# Editing an antibody against a Pseudomonas DUF1643 protein

Our target was a DUF1643 domain-containing protein from Pseudomonas.

Target sequence: MTAIISECGTYRYQLTRPGDMHADKGAALFLMLNPSTADATLDDPTIRRCRAFARAWGCNGITVANLYALRATNPADLWKSFDPVGPENDQYLRHLAREHTDVVCAWGANAQAERAEIVTRLLLGAGARLWCLGTTKDGHPRHPLYVRGDHPLLRWPEVTP

Starting antibody Fv, numbered sequentially along each chain: VH: EVQLVQSGAEVKKPGESLKISCKGSGYIFADYFIGWVRQMPGKGLEWMGDILPLRSYIYYSEKFKVQVTISADKSISTAYLQWSSLKASDTAMYYCARPRTEGFGELAYWGQGTLVTVSS VL: DIVMTQTPLSLSVTPGQPASISCRSSQSLDEDKSDSELHWYLQKPGQSPQLLIYEISNRFEGVPDRFSGSGSGTDFTLKISRVEAEDVGVYYCMQKSGDTLTFGQGTKVEIK

Modelled complex:
Amino acid sequence: MTAIISECGTYRYQLTRPGDMHADKGAALFLMLNPSTADATLDDPTIRRCRAFARAWGCNGITVANLYALRATNPADLWKSFDPVGPENDQYLRHLAREHTDVVCAWGANAQAERAEIVTRLLLGAGARLWCLGTTKDGHPRHPLYVRGDHPLLRWPEVTP
Amino acid sequence: EVQLVQSGAEVKKPGESLKISCKGSGYIFADYFIGWVRQMPGKGLEWMGDILPLRSYIYYSEKFKVQVTISADKSISTAYLQWSSLKASDTAMYYCARPRTEGFGELAYWGQGTLVTVSS
Amino acid sequence: DIVMTQTPLSLSVTPGQPASISCRSSQSLDEDKSDSELHWYLQKPGQSPQLLIYEISNRFEGVPDRFSGSGSGTDFTLKISRVEAEDVGVYYCMQKSGDTLTFGQGTKVEIK
Repeated sequence: MTAIISECGTYRYQLTRPGDMHADKGAALFLMLNPSTADATLDDPTIRRCRAFARAWGCNGITVANLYALRATNPADLWKSFDPVGPENDQYLRHLAREHTDVVCAWGANAQAERAEIVTRLLLGAGARLWCLGTTKDGHPRHPLYVRGDHPLLRWPEVTP
Repeated sequence: EVQLVQSGAEVKKPGESLKISCKGSGYIFADYFIGWVRQMPGKGLEWMGDILPLRSYIYYSEKFKVQVTISADKSISTAYLQWSSLKASDTAMYYCARPRTEGFGELAYWGQGTLVTVSS
Repeated sequence: DIVMTQTPLSLSVTPGQPASISCRSSQSLDEDKSDSELHWYLQKPGQSPQLLIYEISNRFEGVPDRFSGSGSGTDFTLKISRVEAEDVGVYYCMQKSGDTLTFGQGTKVEIK
């Protein structure tokens, strides 16, 4: 289990969890909204659901990255911060996109459209293919807690949004 | 054992505010959604919305979106349903309920209900 | 909006006889794009609702094996193989579709 956290502790750029078996595939990359401060050392329900999806896909664990690297349990606090994205976040996102080539987008309804577009273009520019577990009414990739563990991966963005 | 204990019955007049509560025990409160369900006298069940206390994710049914406020206080393991101005049509039984699992889904554990009576 | 239609709305059953309740959704629950699920509840007189069947056919803890659920697409069925006095109440189906939950209008089951 690893996490890349800024020196001051304010940002979490990356979190990893190992797989339960020696699978042929690498870790599944999930792109979420932002890290919670409550889940720094233990899995929360979101991480448990992501690990279950990765297991079902035959992946060797998970890597989690975020639209905003700011650690906050309430997403509303992102908009009170001077820099919710974090100074190194886009560098980590670019690197992860090149490593993984497939990215499961799952940030939910609370993302701002402009940031989602910037990251989407950054990931596509790095050569990644994007997937989701369905979309919200406003077209955002759905959060893992809103779908069954056997929900199929869908290409995202959809051809006919 | 999972338990949801709701606040007692309320008798109110139109225009008054009200906040009812649902206290969860026997599990990690912040990790599970809490849903609110209305049952008008002699009628069926209507889902009103849910909250995930860990992240304050709040989702409303379109019907109830502007009529009520859902909130939670993780520190005391309590979820709330709140009206700023009650109407006679708000007279109903209100249930809180928790899904079977940590995901959003089927409501498996139910509170005893809070009867709200709003009469002129 | 998704509408869940139950039939019949009322059912009077001789003790020991089978009962069958249908639930129809206005939209298919098998869609690849949504995580749709169908569940069944019983509300006994004066009590809170209780979960009977989750995800179409799985009995919840403590639910007798005389209760079974089936169905696909838009059509779902709850069966009681042998109705007992304690089965009296109102039965609801409920659909989860993405981030919403929708109940059917209910089926009242009574003993003759």

Every structure and binding effect here was computed, not measured.

## Heavy Gly103Asp and light Asp99Val

In the starting design, our first reference, heavy Gly103 grazed target Arg49 and Leu145, while light Asp99 rested against target Tyr146. The predicted effect of heavy Gly103Asp with light Asp99Val on binding was severely detrimental. No reliable pose emerged to explain why, and both edits were dropped.

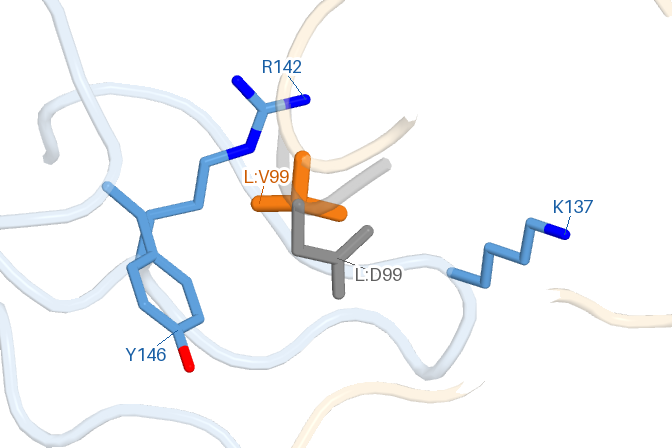
Light Asp99Val is shown near target Lys137, Arg142 and Tyr146, with the old side chain gray, the new one orange and the target blue. The close-ups each come from a single predicted structure, whose polar contacts are dashed; only those that persist from model to model count as bonds in the text.

## Heavy Leu54Trp and Phe104Met

Heavy Leu54 skimmed target Ala38, Asp44, Pro45 and Thr73. Heavy Phe104 lay against target Tyr146 and shared a backbone hydrogen bond with Leu145. Binding was modelled for heavy Leu54Trp with Phe104Met, which hurt it badly and left no credible pose. Crowding by tryptophan or lost aromatic packing could have been responsible.

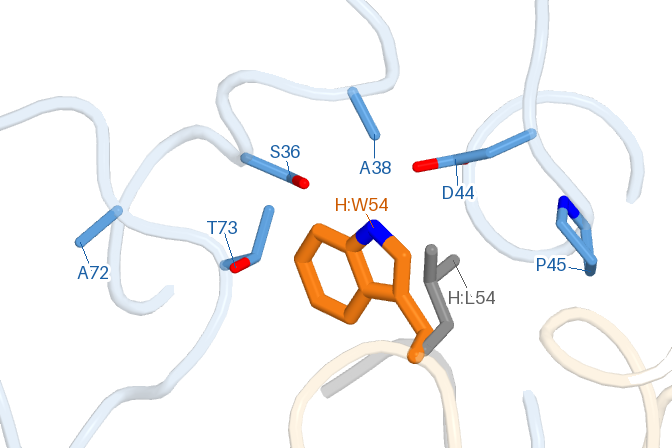
Heavy Leu54Trp is overlaid on the reference pose near target Ser36, Asp44, Pro45 and Thr73.

## Light Ser36Tyr

Light Ser36 only just reached target Arg148. On this prediction, light Ser36Tyr would make binding much weaker. The complex could not be placed confidently; perhaps the large ring disturbed its own loop.

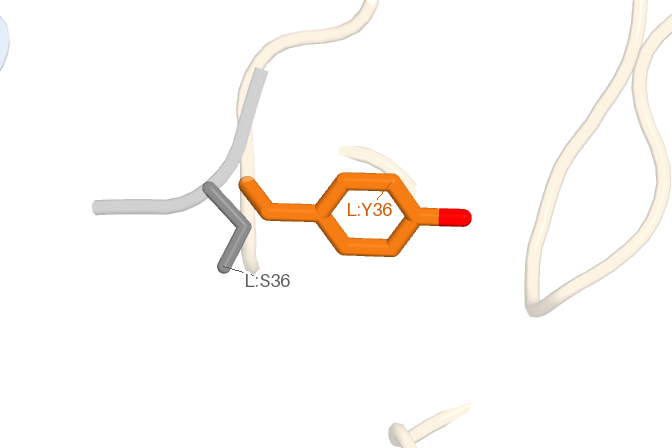
Light Ser36Tyr is overlaid on the reference pose, with no target residue close enough to draw.

## Light Asp32Pro

In the same loop, light Asp32 brushed target Pro152 and Leu154. Judged against the reference, light Asp32Pro conferred improved predicted binding, and this variant became the reference. The proline's backbone hydrogen-bonded to target His151, and heavy Leu54 settled against target Asp44. Proline restricts the backbone, so it may have steadied a useful loop shape.

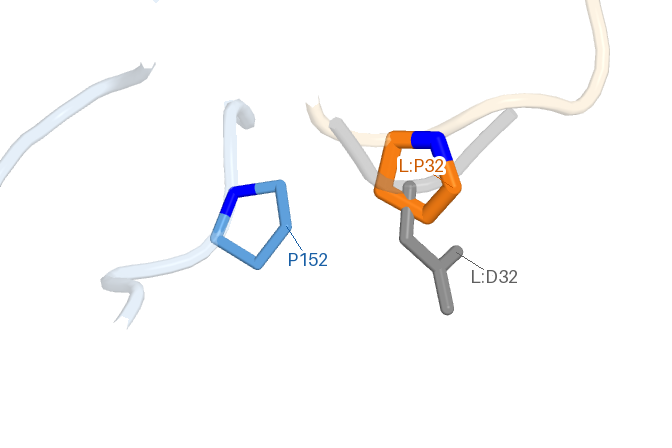
Light Asp32Pro is shown beside target Pro152.

## Heavy Arg55Gln

Heavy Arg55 hydrogen-bonded to the backbone and side chain of target Asn34 and leaned on Ser36. The computed effect of heavy Arg55Gln was strongly detrimental, with no dependable pose. Glutamine can also donate hydrogen bonds, so arginine's reach or charge probably mattered.

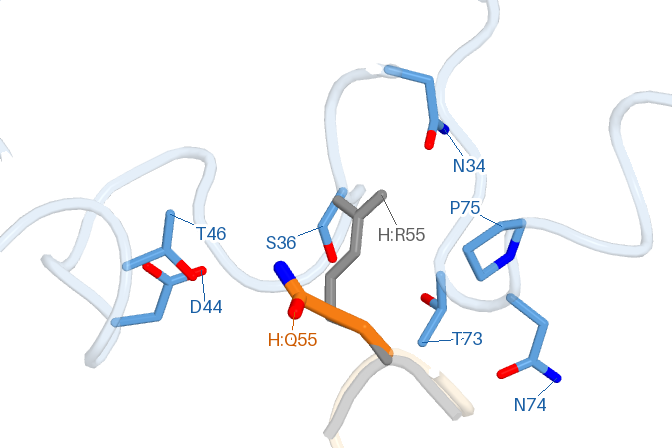
Heavy Arg55Gln is overlaid on the reference pose near target Asn34, Ser36, Asp44 and Thr73.

## Heavy Arg55Glu

What about reversing that charge beside target Asn34 and Ser36? Binding was modelled for heavy Arg55Glu, which hurt it greatly and gave no trustworthy pose. Glutamate presumably could not replace arginine as a donor, and nearby target Asp44 may have repelled it.

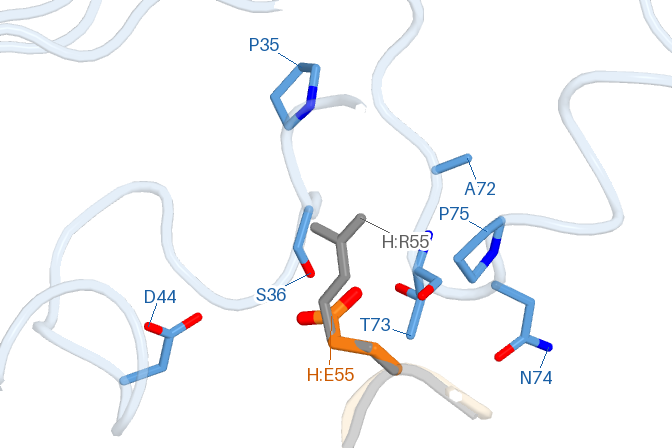
Heavy Arg55Glu is overlaid on the reference pose near target Ser36, Asp44, Ala72 and Thr73.

## Heavy Tyr57Asn and Glu102Asp

Heavy Tyr57 sat against target Pro75 and His143, while heavy Glu102 touched target Pro45 and formed a salt bridge with Arg48. On this prediction, heavy Tyr57Asn with Glu102Asp would make binding far weaker. The pose was uncertain, but either shorter side chain might have fallen short of its partners.

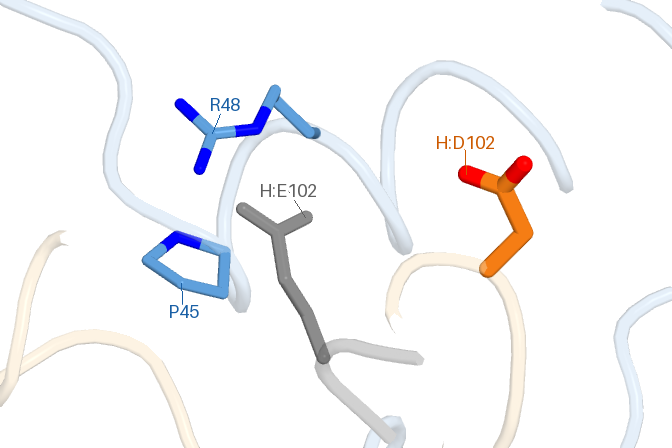
Heavy Glu102Asp is overlaid on the reference pose near target Pro45 and Arg48.

## Heavy Leu52Phe and Ser56Tyr

Heavy Leu52 scarcely reached target Leu145, and heavy Ser56 rested on target Asn74. Judged against the reference, heavy Leu52Phe with Ser56Tyr conferred improved predicted binding, and both were carried forward.

Heavy Phe52 packed against target Pro45 and Leu145, while heavy Tyr56 stayed on target Asn74. Elsewhere, hydrogen bonds formed from heavy Arg55 to target Ala72's backbone and between heavy Glu102's backbone and target Arg49, and light Pro32 met target Pro152. Fuller coverage of a nonpolar patch was a plausible reason, though neither edit was tested alone.

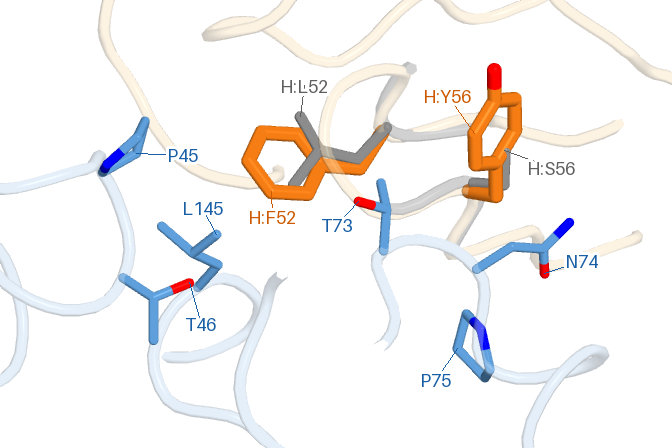
Heavy Leu52Phe and Ser56Tyr are shown near target Pro45, Asn74 and Leu145.

## Heavy Tyr57Ile and light Lys33Phe

Heavy Tyr57 still contacted target Pro75 and His143, and light Lys33 lay along target Leu154. The predicted effect of heavy Tyr57Ile with light Lys33Phe was highly detrimental. Without a reliable pose, contacts could not tell us whether the lost ring, lost charge or added bulk mattered.

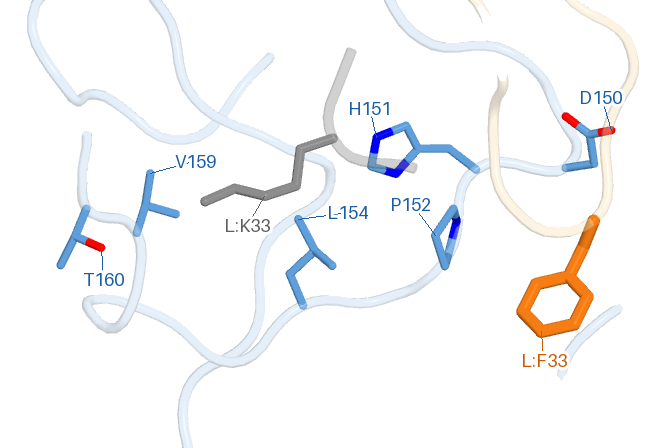
Light Lys33Phe is overlaid on the reference pose near target His151, Pro152 and Leu154.

## Heavy Tyr56Lys and Tyr57Phe

Between them, these neighboring tyrosines covered target Asn74, Pro75 and His143. Binding was modelled for heavy Tyr56Lys with Tyr57Phe, which hurt it severely. No convincing pose resulted. Trading a ring for a flexible cation was more drastic than removing a hydroxyl, but either could have contributed.

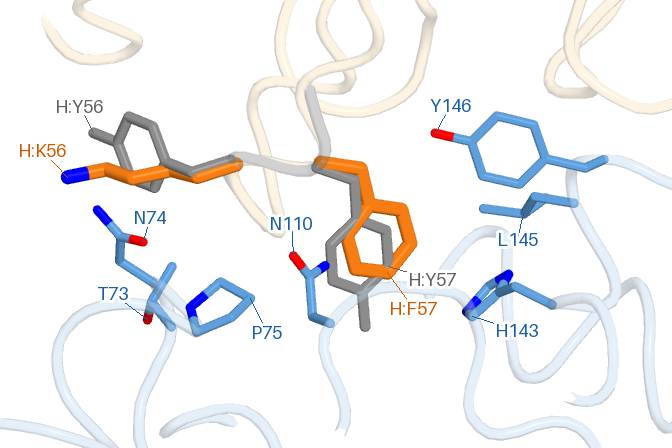
Heavy Tyr56Lys and Tyr57Phe are overlaid on the reference pose near target Asn74, Pro75 and His143.

## Heavy Tyr57Ile and light Asp99Gln

Here heavy Tyr57 started against target Pro75 and His143, and light Asp99 against target Tyr146. On this prediction, heavy Tyr57Ile with light Asp99Gln would make binding weaker.

Both new residues touched target Tyr146, and the isoleucine kept His143 but lost Pro75. Heavy Glu102's backbone bond to target Arg49 also disappeared. Those losses may have outweighed a new hydrogen bond between heavy Asp50 and target Tyr146, and new salt bridges from light Asp35 and Glu37 to target Arg142 and Arg148, respectively.

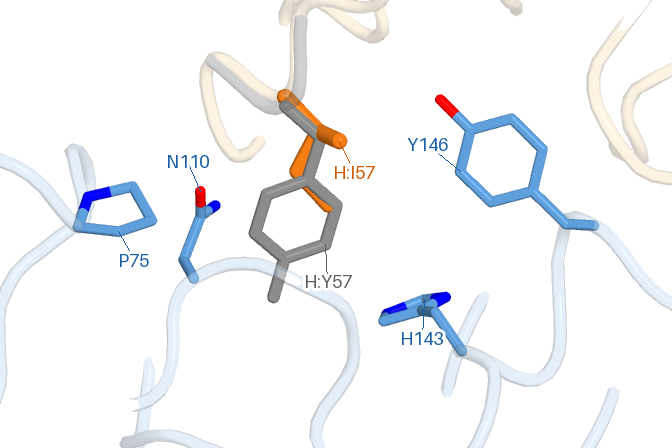
Heavy Tyr57Ile is shown near target Pro75, Asn110, His143 and Tyr146.

## Heavy Tyr57Phe and Gly103Thr

Heavy Tyr57 lay on target Pro75 and His143, while heavy Gly103 hardly met target Arg49 and Leu145. Judged against the reference, heavy Tyr57Phe with Gly103Thr conferred essentially no change in predicted binding, so the reference stood.

Phenylalanine preserved the ring's contacts, and threonine packed against target Arg49 and Leu145. That gain was possibly offset as heavy Arg55 lost hydrogen bonds to the target backbone at Asn34 and Ala72, and heavy Glu102 lost its bond to target Arg49.

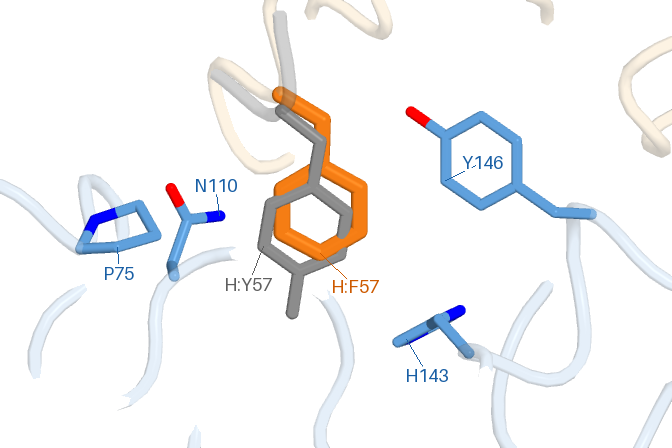
Heavy Tyr57Phe is shown near target Pro75, Asn110, His143 and Tyr146.

## Heavy Glu102Met

Heavy Glu102 touched target Pro45, paired with Arg48 and bonded through its own backbone to Arg49. The computed effect of heavy Glu102Met was sharply detrimental, leaving no credible pose. Methionine is similarly long but uncharged, which pointed to the salt bridge as the likely loss.

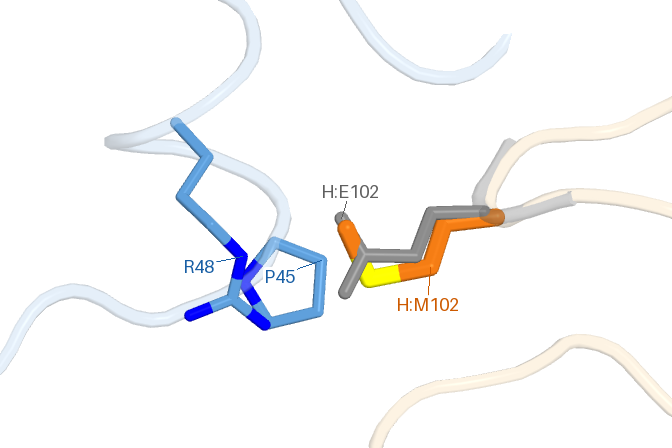
Heavy Glu102Met is overlaid on the reference pose near target Pro45 and Arg48.

## Heavy Gly103Thr and light Asp99Glu

Recall that heavy Gly103 grazed target Arg49 and Leu145, and light Asp99 touched target Tyr146. Binding was modelled for heavy Gly103Thr with light Asp99Glu, which helped it, and this variant became the reference.

The threonine rested on target Arg49. The glutamate kept target Tyr146, reached Thr136 and formed a salt bridge with Arg142. Light Asp35 also paired with target Arg148, although heavy Glu102 lost its bond to target Arg49 and light Pro32 eased off target Pro152. The longer acid's reach offered a likely explanation, but threonine may have contributed too.

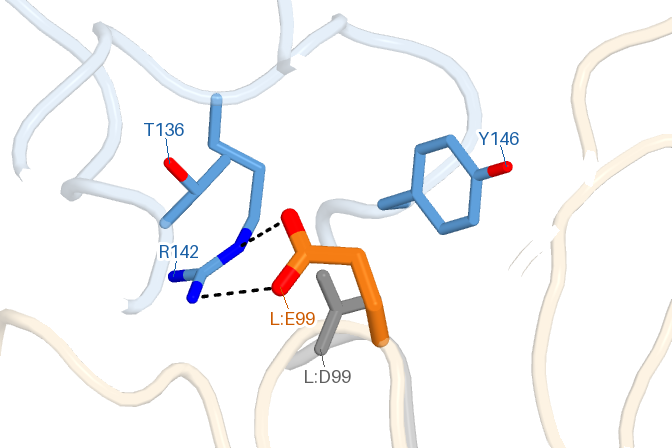
Light Asp99Glu is shown near target Thr136, Arg142 and Tyr146.

## Heavy Tyr56Thr

Heavy Tyr56 leaned on target Asn74. On this prediction, heavy Tyr56Thr would make binding little different, and tyrosine stayed. Threonine made the same contact, suggesting that a ring was unnecessary here.

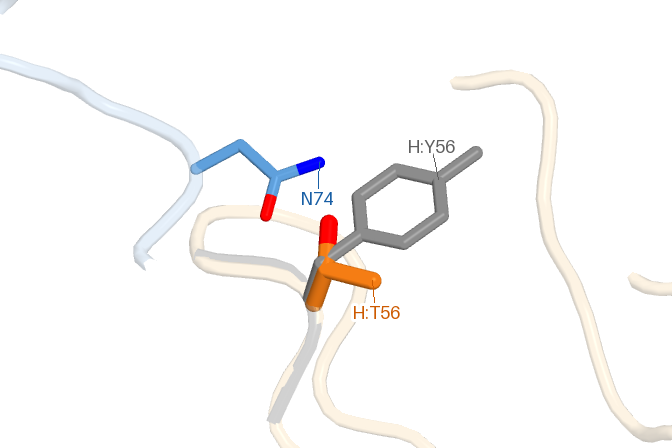
Heavy Tyr56Thr is shown beside target Asn74.

## Heavy Tyr57Gln and Glu102Gln

Heavy Tyr57 covered target Pro75 and His143, while heavy Glu102 touched target Pro45 and paired with Arg48. Judged against the reference, heavy Tyr57Gln with Glu102Gln conferred greatly diminished predicted binding. No dependable pose emerged; losing the ring, the charge or both could have been the cause.

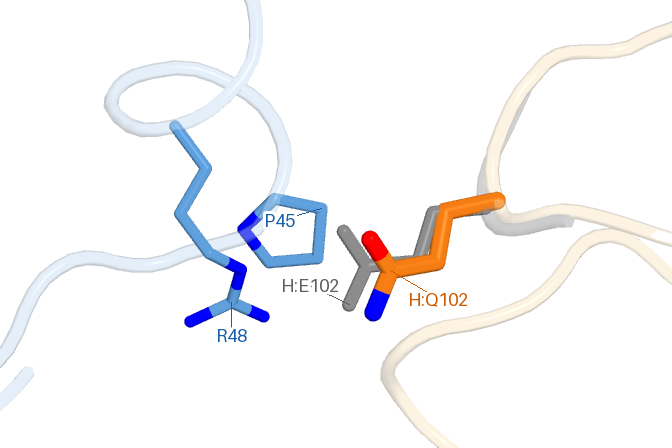
Heavy Glu102Gln is overlaid on the reference pose near target Pro45 and Arg48.

## Heavy Thr103Val

Heavy Thr103 sat against target Arg49. The predicted effect of heavy Thr103Val was roughly neutral, and threonine stayed. Similarly shaped valine kept the contact, so the hydroxyl probably mattered little.

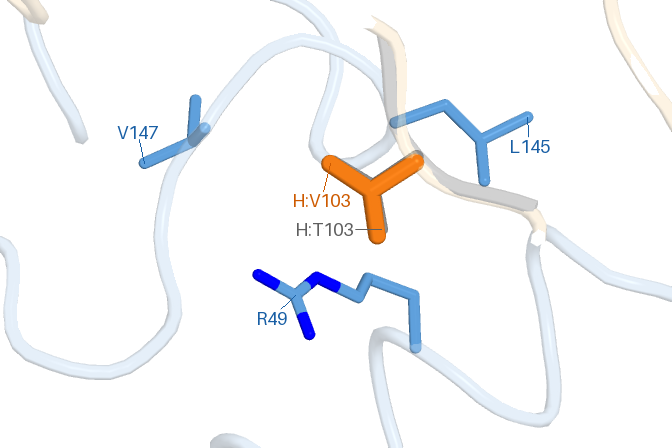
Heavy Thr103Val is shown near target Arg49, Leu145 and Val147.

## The edits taken together

The best design carried heavy Leu52Phe, Ser56Tyr and Gly103Thr with light Asp32Pro and Asp99Glu. Its predicted binding was far better than the start's, and its interface was modelled with confidence.

Final sequence: VH: EVQLVQSGAEVKKPGESLKISCKGSGYIFADYFIGWVRQMPGKGLEWMGDIFPLRYYIYYSEKFKVQVTISADKSISTAYLQWSSLKASDTAMYYCARPRTETFGELAYWGQGTLVTVSS VL: DIVMTQTPLSLSVTPGQPASISCRSSQSLDEPKSDSELHWYLQKPGQSPQLLIYEISNRFEGVPDRFSGSGSGTDFTLKISRVEAEDVGVYYCMQKSGETLTFGQGTKVEIK

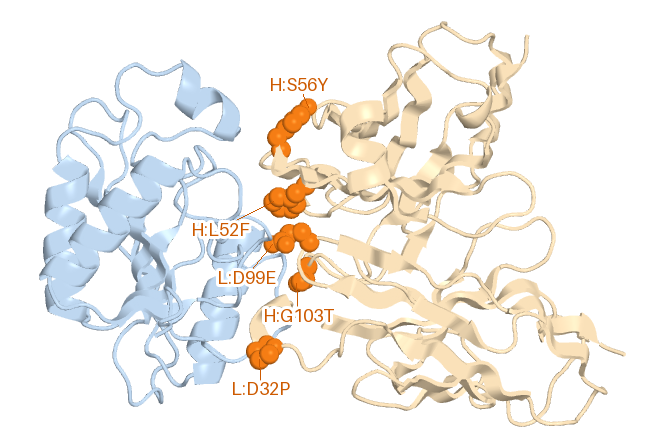
The whole final complex is shown with the target pale blue, the binder pale orange and side chains that differ from the start as orange spheres.

So what did this target want? The predictions favored acids that reached its basic residues: heavy Asp31 and Glu102 at target Arg48, heavy Glu62 at target Lys137, light Glu99 at target Arg142 and light Asp35 at target Arg148. They also favored aromatic packing, with heavy Phe33, Phe52, Tyr59 and Phe104 across target Pro45, Leu145 and Tyr146, and a ring at heavy 57 against target Pro75 and His143.

Around these, the preferred design used heavy Arg55 to hydrogen-bond to target Asn34, Ala72 and Thr73, light Pro32 beside target His151, and light Lys33 opposite target Glu158. Heavy 56 accepted tyrosine or threonine, and heavy 103 threonine or valine.

The predictions argued most directly against replacing heavy Arg55, removing the acid at heavy 102 or putting a bulky ring at light 36. Nonaromatic residues at heavy 57 and lysine at heavy 56 also looked risky, though that evidence came only from paired edits.